Q: What is the target, and where does the binder sit on it?

A: It is a BMC domain-containing protein from the FCB group of bacteria, possibly a single domain of it. The site spans several strands, a loop and a neighbouring helix. All structures and binding effects discussed here are computed, not measured.

Q: These are the sequences.

Target: MSMSDALGMLETVGLTGIVEGGDAMSKAARVELLGWDKGGAGLVTVFCRGDVAAVKSAVEVGAQAAAKVGEVQTVNVIARPHDELWAVLGLASSSEGGPAVRALGIVETRGATGAIEASDAMVKLADVEVVKVQEIGGGDISVLVTGDVGSVNAAVGSGAEAAERVGELVSRHVIARPSEAAVSRFCR

Starting minibinder, 67 residues: SPEDKEFAELVEQLKEIIFQPNFSSPMEFLFERLFERLMERFKSPEKQRVLREVYRLFEERRRERNQ

Predicted starting complex, target first:
């Protein structure tokens, strides 16, 4: 644990943005992905730590990645958080090894009906596992699936179609080779 | 005193959060949690008065963003 670490933050509308952005952050720089939290009204934030230069680079790259799949609200960096600030954030001091890393699919809906229909369609079509059904406020729900990349691509396509038939699809996305850190923080 | 020095450092941290260029939902989150912790930890009337003054600055910044 480094007492000189900086704290980085990326806030988006909807979970898809911080999942893609968080994955990009962990790949782009030597930072530790810390987790995420709901800010209310559909806003979500992912956090990271590392030296100041790495954190600044990570949030910039993460924001650029997130902007391609969702709406970025803001980024913040606190260069030298006090130990009490780290304590209130509630950090894991190191990430555990996550599950075997496979493709990650995301279907985000407005309303539970779409999320249920998407989940059902995805698991019936392909050999994928629903690893998370996450409510993020404002009635938005994200369904996360894993499996091999072909199965995940097919599942997300079917799930997105099912969601649109019965409700509102907010976003869909596939990360073919997600980082272990992103899977650990968003799926478990 | 060591306690007074630590308190001053933590008040500066609260102010750094308030005056971030982008005052955002995560800044509100961090401020509120840290503030609650400091109010619980530092009970002297003088320190409590300082913390309440800092909270007024936070409320002003929050109002400006939410306008």
């Amino acid at each position: 644990m480094s007492m000189s670490d900086a704290l980085g933050m990326l806030e988006t509308v909807g979970l898809t943005g911080i999942v893609e952005g968080g994955d990009a952050m962990s790949k782009a720089a030597r930072v530790e992905l810390l987790g995420w939290d709901k800010g209310g009204a559909g806003l979500v934030t992912v956090f990271c730590r590392g030296d100041v230069a790495a954190v600044k680079s990570a949030v910039e790259v993460g924001a650029q990645a997130a902007a391609k799949v969702g709406e970025v609200q803001t980024v913040n960096v606190i260069a030298r958080p006090h130990d009490e600030l780290w304590a209130v954030l509630g950090l894991a001091s190191s990430s555990e090894g996550g599950p075997a890393v496979r493709a990650l699919g995301i279907v985000e809906t407005r309303g539970a009906t779409g999320a249920i229909e998407a989940s059902d369609a995805m698991v019936k079509l392909a050999d994928v596992e629903v690893v998370k059904v996450q409510e993020i406020g404002g009635g938005d729900i994200s369904v996360l699936v894993t499996g091999d990349v072909g199965s995940v691509n097919a599942a997300v396509g079917s799930g997105a179609e099912a969601a649109e038939r019965v409700g509102e699809l907010v976003s869909r996305h596939v990360i073919a080779r997600p980082s272990e850190a992103a899977v650990s923080r968003f799926c478990r | 005193s060591p306690e007074d020095k630590e308190f001053a450092e933590l008040v500066e941290q609260l102010k750094e959060i308030i005056f971030q260029p982008n005052f955002s939902s995560p800044m509100e989150f961090l401020f509120e949690r840290l503030f609650e912790r400091l109010m619980e930890r530092f009970k002297s009337p003088e320190k409590q008065r300082v913390l309440r003054e800092v909270y007024r600055l936070f409320e002003e910044r929050r109002r400006e963003r939410n306008q």

What does the binder swap L34→V do?

A: L34, in the binder's second helix, rests against target E84 and L85. Predicted affinity decreases sharply. The variant cannot be placed reliably, so it is only an inference that the shorter, β-branched valine fits poorly against the target helix.

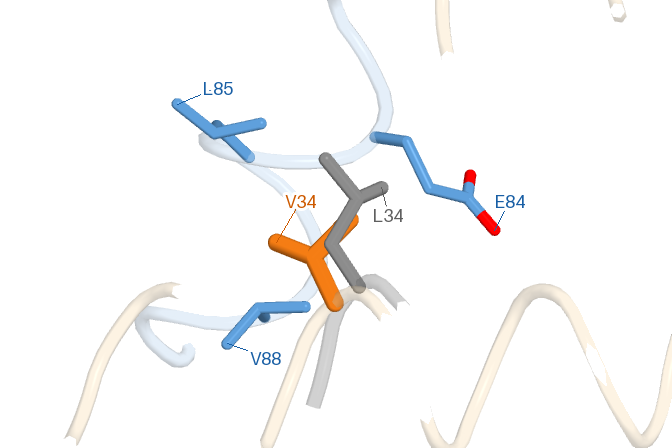
L34→V near target E84, L85 and V88, with the old side chain gray, the new one orange and target residues blue. Here and below, any dashes link polar atoms that lie close in one sampled model; the text goes by what most predictions agree on, which may be fewer bonds.

Q: What about N22→Q/P26→G?

A: Binder N22, in a loop, hydrogen-bonds through its backbone to target N76, while P26 lies against target M9, E11 and T45. The pair is predicted to be deleterious. Q22 keeps the bond and adds contact with T74, and G26 trades proline's packing for a backbone bond to E11. This variant alone cannot separate the two effects.

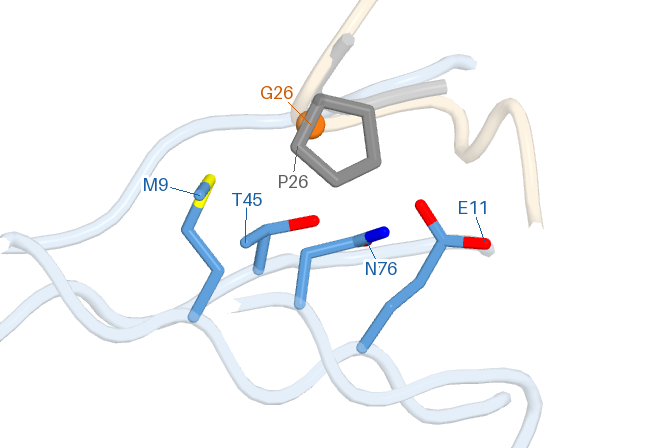
P26→G beside target M9, E11, T45 and N76.

Q: And P26→G/R41→K?

A: Besides the proline on the target strands, this changes binder R41, which forms a salt bridge with target E84. The variant is a poorer predicted binder than the start. Lysine preserves the bridge, which points suspicion at the glycine.

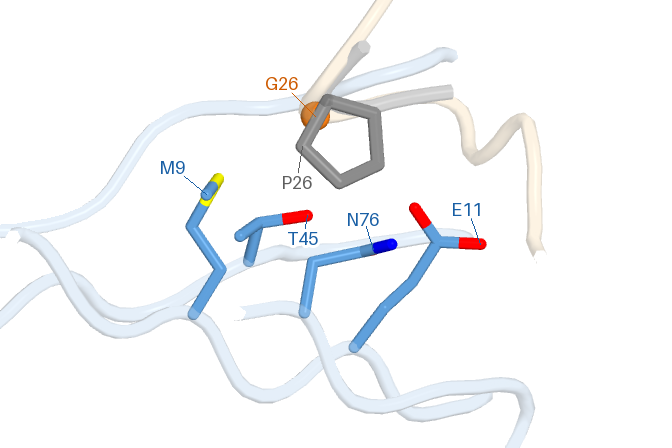
P26→G with target M9, E11, T45 and N76 around it.

Q: What does P26→G do alone?

A: Removing just the ring that touches target M9, E11 and T45 is predicted to diminish binding. Binder G26 and S25 both gain backbone bonds to E11, but these apparently cannot replace proline's packing and rigidity. The start remains the working design.

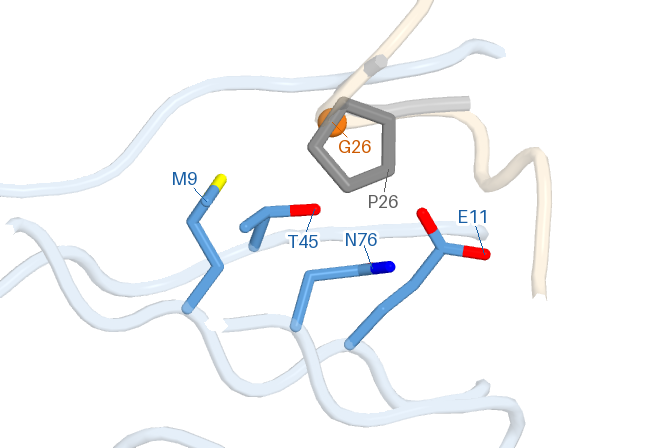
The single swap P26→G, facing target M9, E11 and T45.

Q: How does S24→G fare?

A: Binder S24, in the loop, touches target T74 and hydrogen-bonds to N76. The swap is predicted to boost binding and enters the working design. G24 only grazes target E11 and T74, but binder S25 gains a backbone bond to E11. Glycine may let the loop turn more comfortably while P26 stays in place.

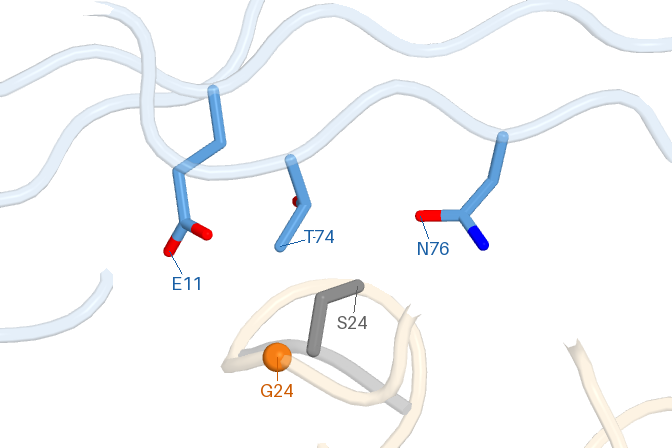
S24→G near target E11, T74 and N76.

Q: What happens with E16→D?

A: E16, in the binder's first helix, brushes target I78 and A79. Predicted affinity decreases relative to the working design. D16 reaches only I78, lightly, and binder Q20 loses its bond to the backbone of target V77. Aspartate's weaker preference for helices may contribute.

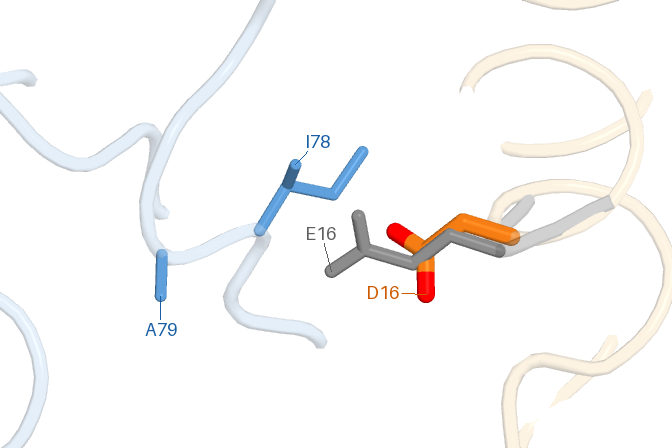
E16→D beside target I78 and A79.

Q: And G24→N?

A: The binder's glycine has only glancing contact with target E11 and T74. Replacing it is predicted to be strongly deleterious. N24 touches T74 and hydrogen-bonds to T74 and N76, yet binder N22 loses its T74 contact and S25 its backbone bond to E11. Serine and asparagine both make more contact than glycine and fare worse, suggesting that loop shape matters more here.

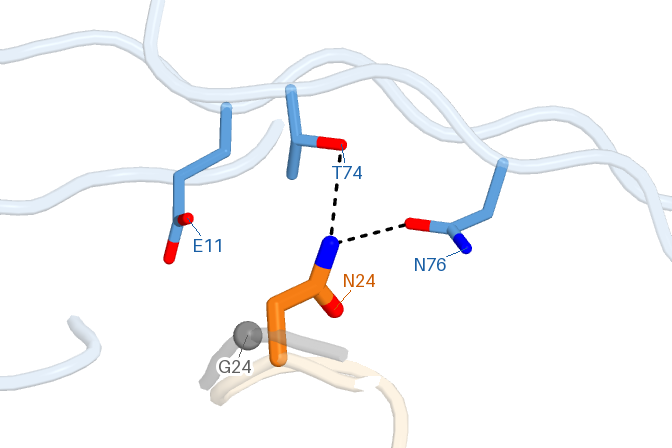
G24→N among target E11, T74 and N76.

Q: What about E9→Y/Q13→E?

A: Binder E9 skims target H82, while Q13 bonds to the H82 backbone and touches L85. The result is a much poorer predicted binder. Y9 lies against H82 and bonds to the backbone of target R80, and E13 keeps its bond while touching P81, H82 and L85. However, binder I17 loses contact with L85, and S25 its backbone bond to E11. Partly burying a charge at position 13 could be costly, but neither swap is isolated.

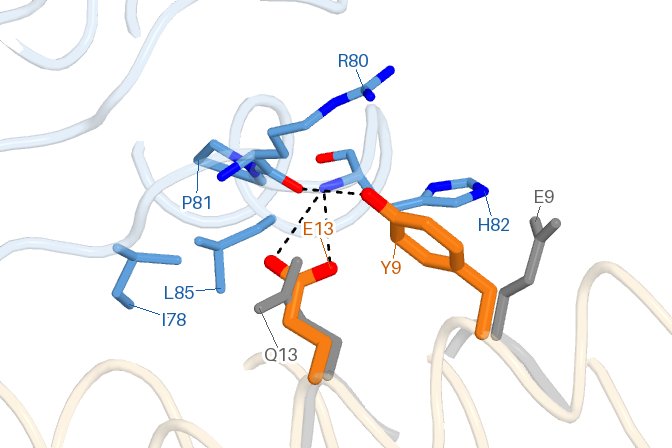
E9→Y/Q13→E near target R80, P81, H82 and L85.

Q: How about E16→Q/N22→D?

A: Binder E16 lightly meets target I78 and A79, while N22 touches T74 and bonds to V75 and N76. The pair is predicted to be neutral and is not kept. Both new residues retain those contacts. Binder Q20 loses its bond to target V77, so that bond alone probably does not explain the E16→D result.

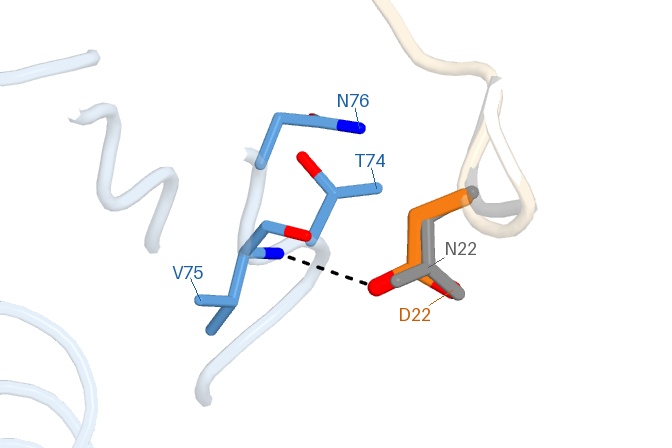
N22→D alongside target T74, V75 and N76.

Q: What does I17→L do?

A: Binder I17 sits against target L85. This swap is predicted to diminish binding. Leucine still touches L85, but the bond from binder Q20 to target V77 disappears, as does the backbone bond from S25 to target E11. The different branching may shift the adjoining loop.

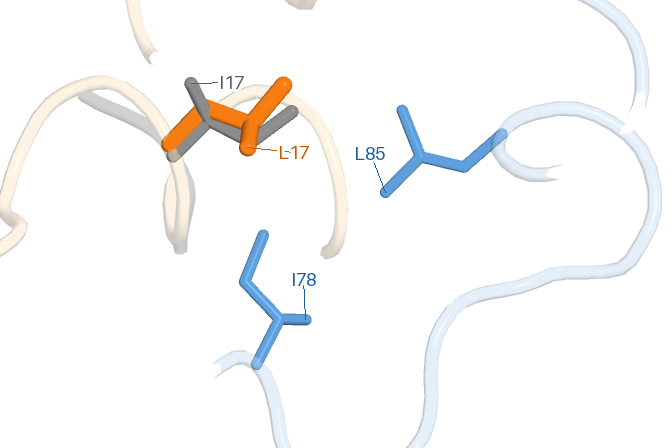
I17→L next to target I78 and L85.

Q: And S25→R?

A: Binder S25 holds target E11 through both its backbone and its hydroxyl. With arginine, predicted affinity decreases. R25 instead bonds to the backbone of target G39 and touches L43, which seems a poor exchange for a compact grip on the glutamate.

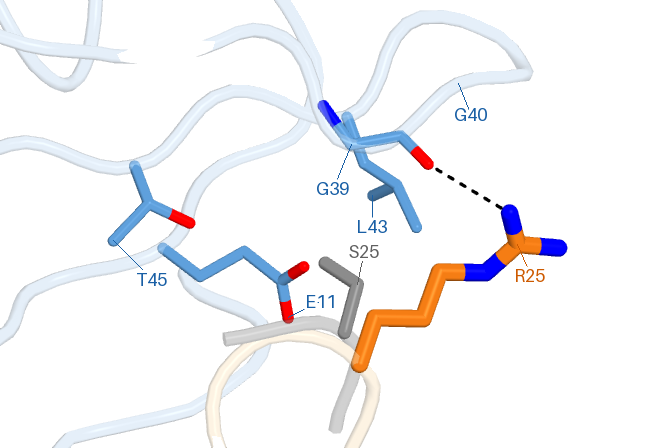
S25→R with target E11, G39 and L43.

Q: What about N22→Q by itself?

A: Binder N22 touches target T74, bonds to the V75 backbone, and uses its own backbone to bond to N76. The swap is predicted to be beneficial and joins S24→G in the working design. Q22 makes the same contacts, and binder I17 loses its packing against target L85, so the contacts do not explain the gain.

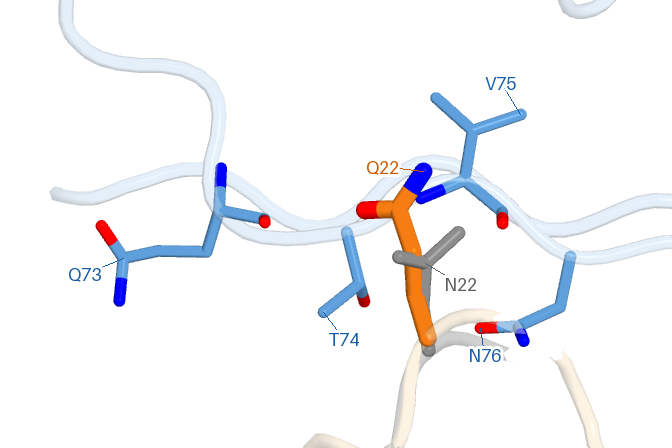
N22→Q along target Q73, T74, V75 and N76.

Q: What does R41→K do alone?

A: Binder R41 pairs with the charge of target E84. Predicted affinity is essentially unchanged, and arginine stays. Lysine keeps the salt bridge, while binder E6 loses contact with target H82. Either positive side chain seems adequate.

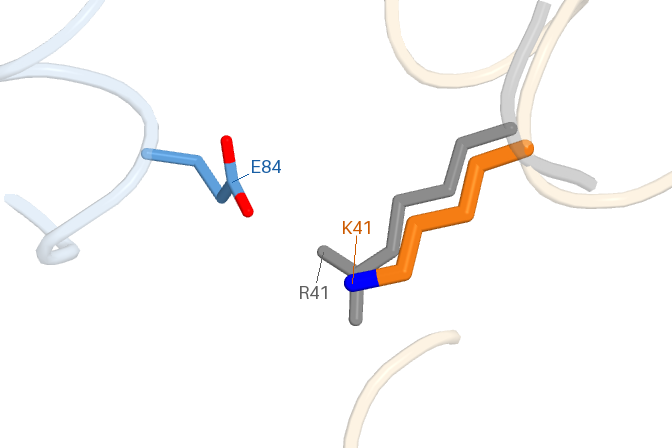
R41→K opposite target E84.

Q: How does F29→I/R37→Q fare?

A: Binder F29 touches target L89, and R37 lies against E84 and V88, forming a salt bridge with E84. The variant is predicted to be neutral and is set aside. I29 only grazes target K38 and G39, and Q37 keeps just V88. Binder R33 gains a salt bridge to target D37 and S25 meets G39, perhaps offsetting these losses and reduced packing around target P81, H82 and L85.

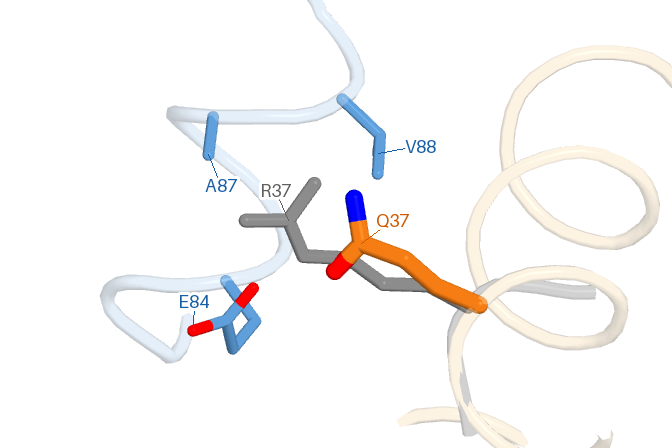
R37→Q near target E84, A87 and V88.

Q: And E6→L/M39→R?

A: Binder E6 touches target H82 and sits near E84, another negative charge, whereas M39 has no persistent target contact. This is a better predicted binder, and both swaps enter the working design. L6 just brushes H82, and R39 makes no lasting contact. Binder E9 gains a hydrogen bond to H82, and Q13 shifts its packing from P81 to H82. Target E84 loses its packing with binder R37 and its bridge to R41. Relief of charge repulsion is plausible, though neither swap can be credited alone.

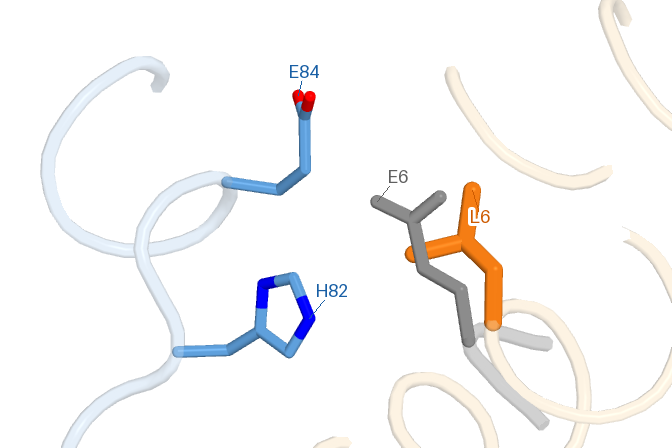
E6→L beside target H82 and E84.

Q: What happens with R37→L?

A: Binder R37 bridges to target E84 and leans on V88. Leucine leaves predicted binding about the same and is not adopted. It makes only faint contact with either residue, suggesting that this salt bridge adds little.

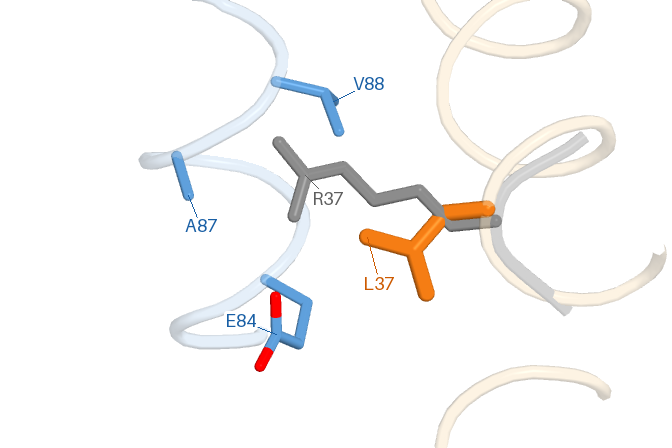
R37→L facing target E84, A87 and V88.

Q: What about R37→S/V50→E?

A: Binder R37 has those same contacts, and V50, in the third helix, has no stable contact with the target. The pair is predicted to be neutral, so the working design stands. S37 scarcely reaches target E84 and V88, and E50 stays unengaged. Binder F29 gains target D37 and F47, L30 trades target L89 for M9, and Q20 loses its V77 bond. The interface appears able to adjust around position 37.

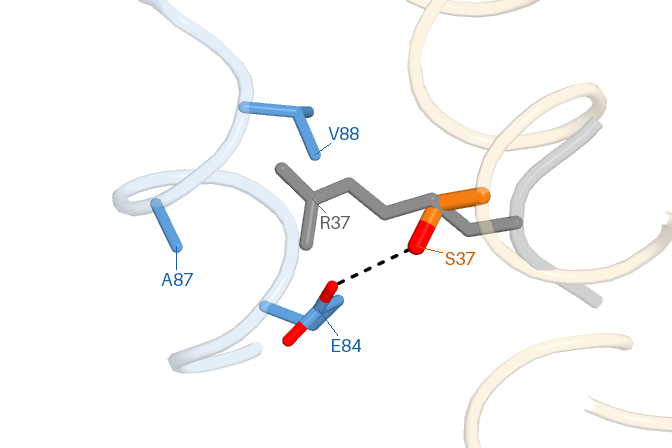
R37→S with target E84, A87 and V88.

Q: Which design is best overall?

A: The one carrying E6→L/N22→Q/S24→G/M39→R. It is a far better predicted binder than the start, with a confidently modelled interface.

Final sequence: SPEDKLFAELVEQLKEIIFQPQFGSPMEFLFERLFERLRERFKSPEKQRVLREVYRLFEERRRERNQ

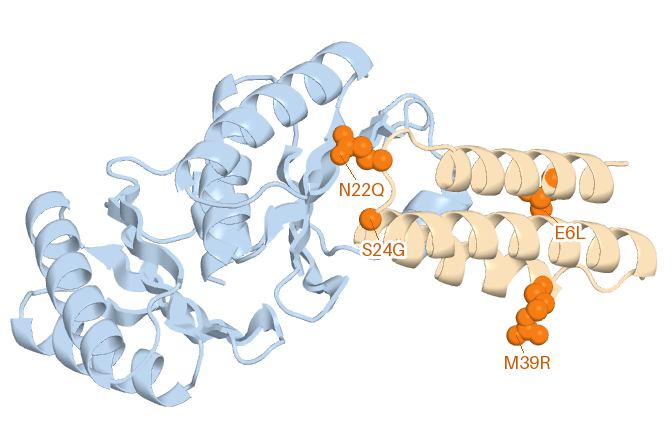
The final complex, with the target pale blue, the binder pale orange and side chains changed from the start as orange spheres.

Q: What does this target want from a binder?

A: The predictions favor hydrophobic packing from the binder's second helix: P26 against target M9, E11, T45 and F47, M27 against M9 and N76, and F29, L30 and L34 around L85 and L89. In and beside the binder's loop, they favor glutamine at 22 along target T74 and N76, glycine at 24, and serine at 25 to hold target E11. In the first helix, E9 and Q13 hydrogen-bond to target H82, and an uncharged residue at 6 may suit the neighbourhood of target E84. Binder position 37 tolerates varied side chains, and 41 accepts lysine.

The predictions disfavor valine at 34, glycine at 26, asparagine at 24, arginine at 25, aspartate at 16, leucine at 17 and the pair E9→Y/Q13→E. Overall, they favor preserving the packing and the loop's fit over simply adding hydrogen bonds.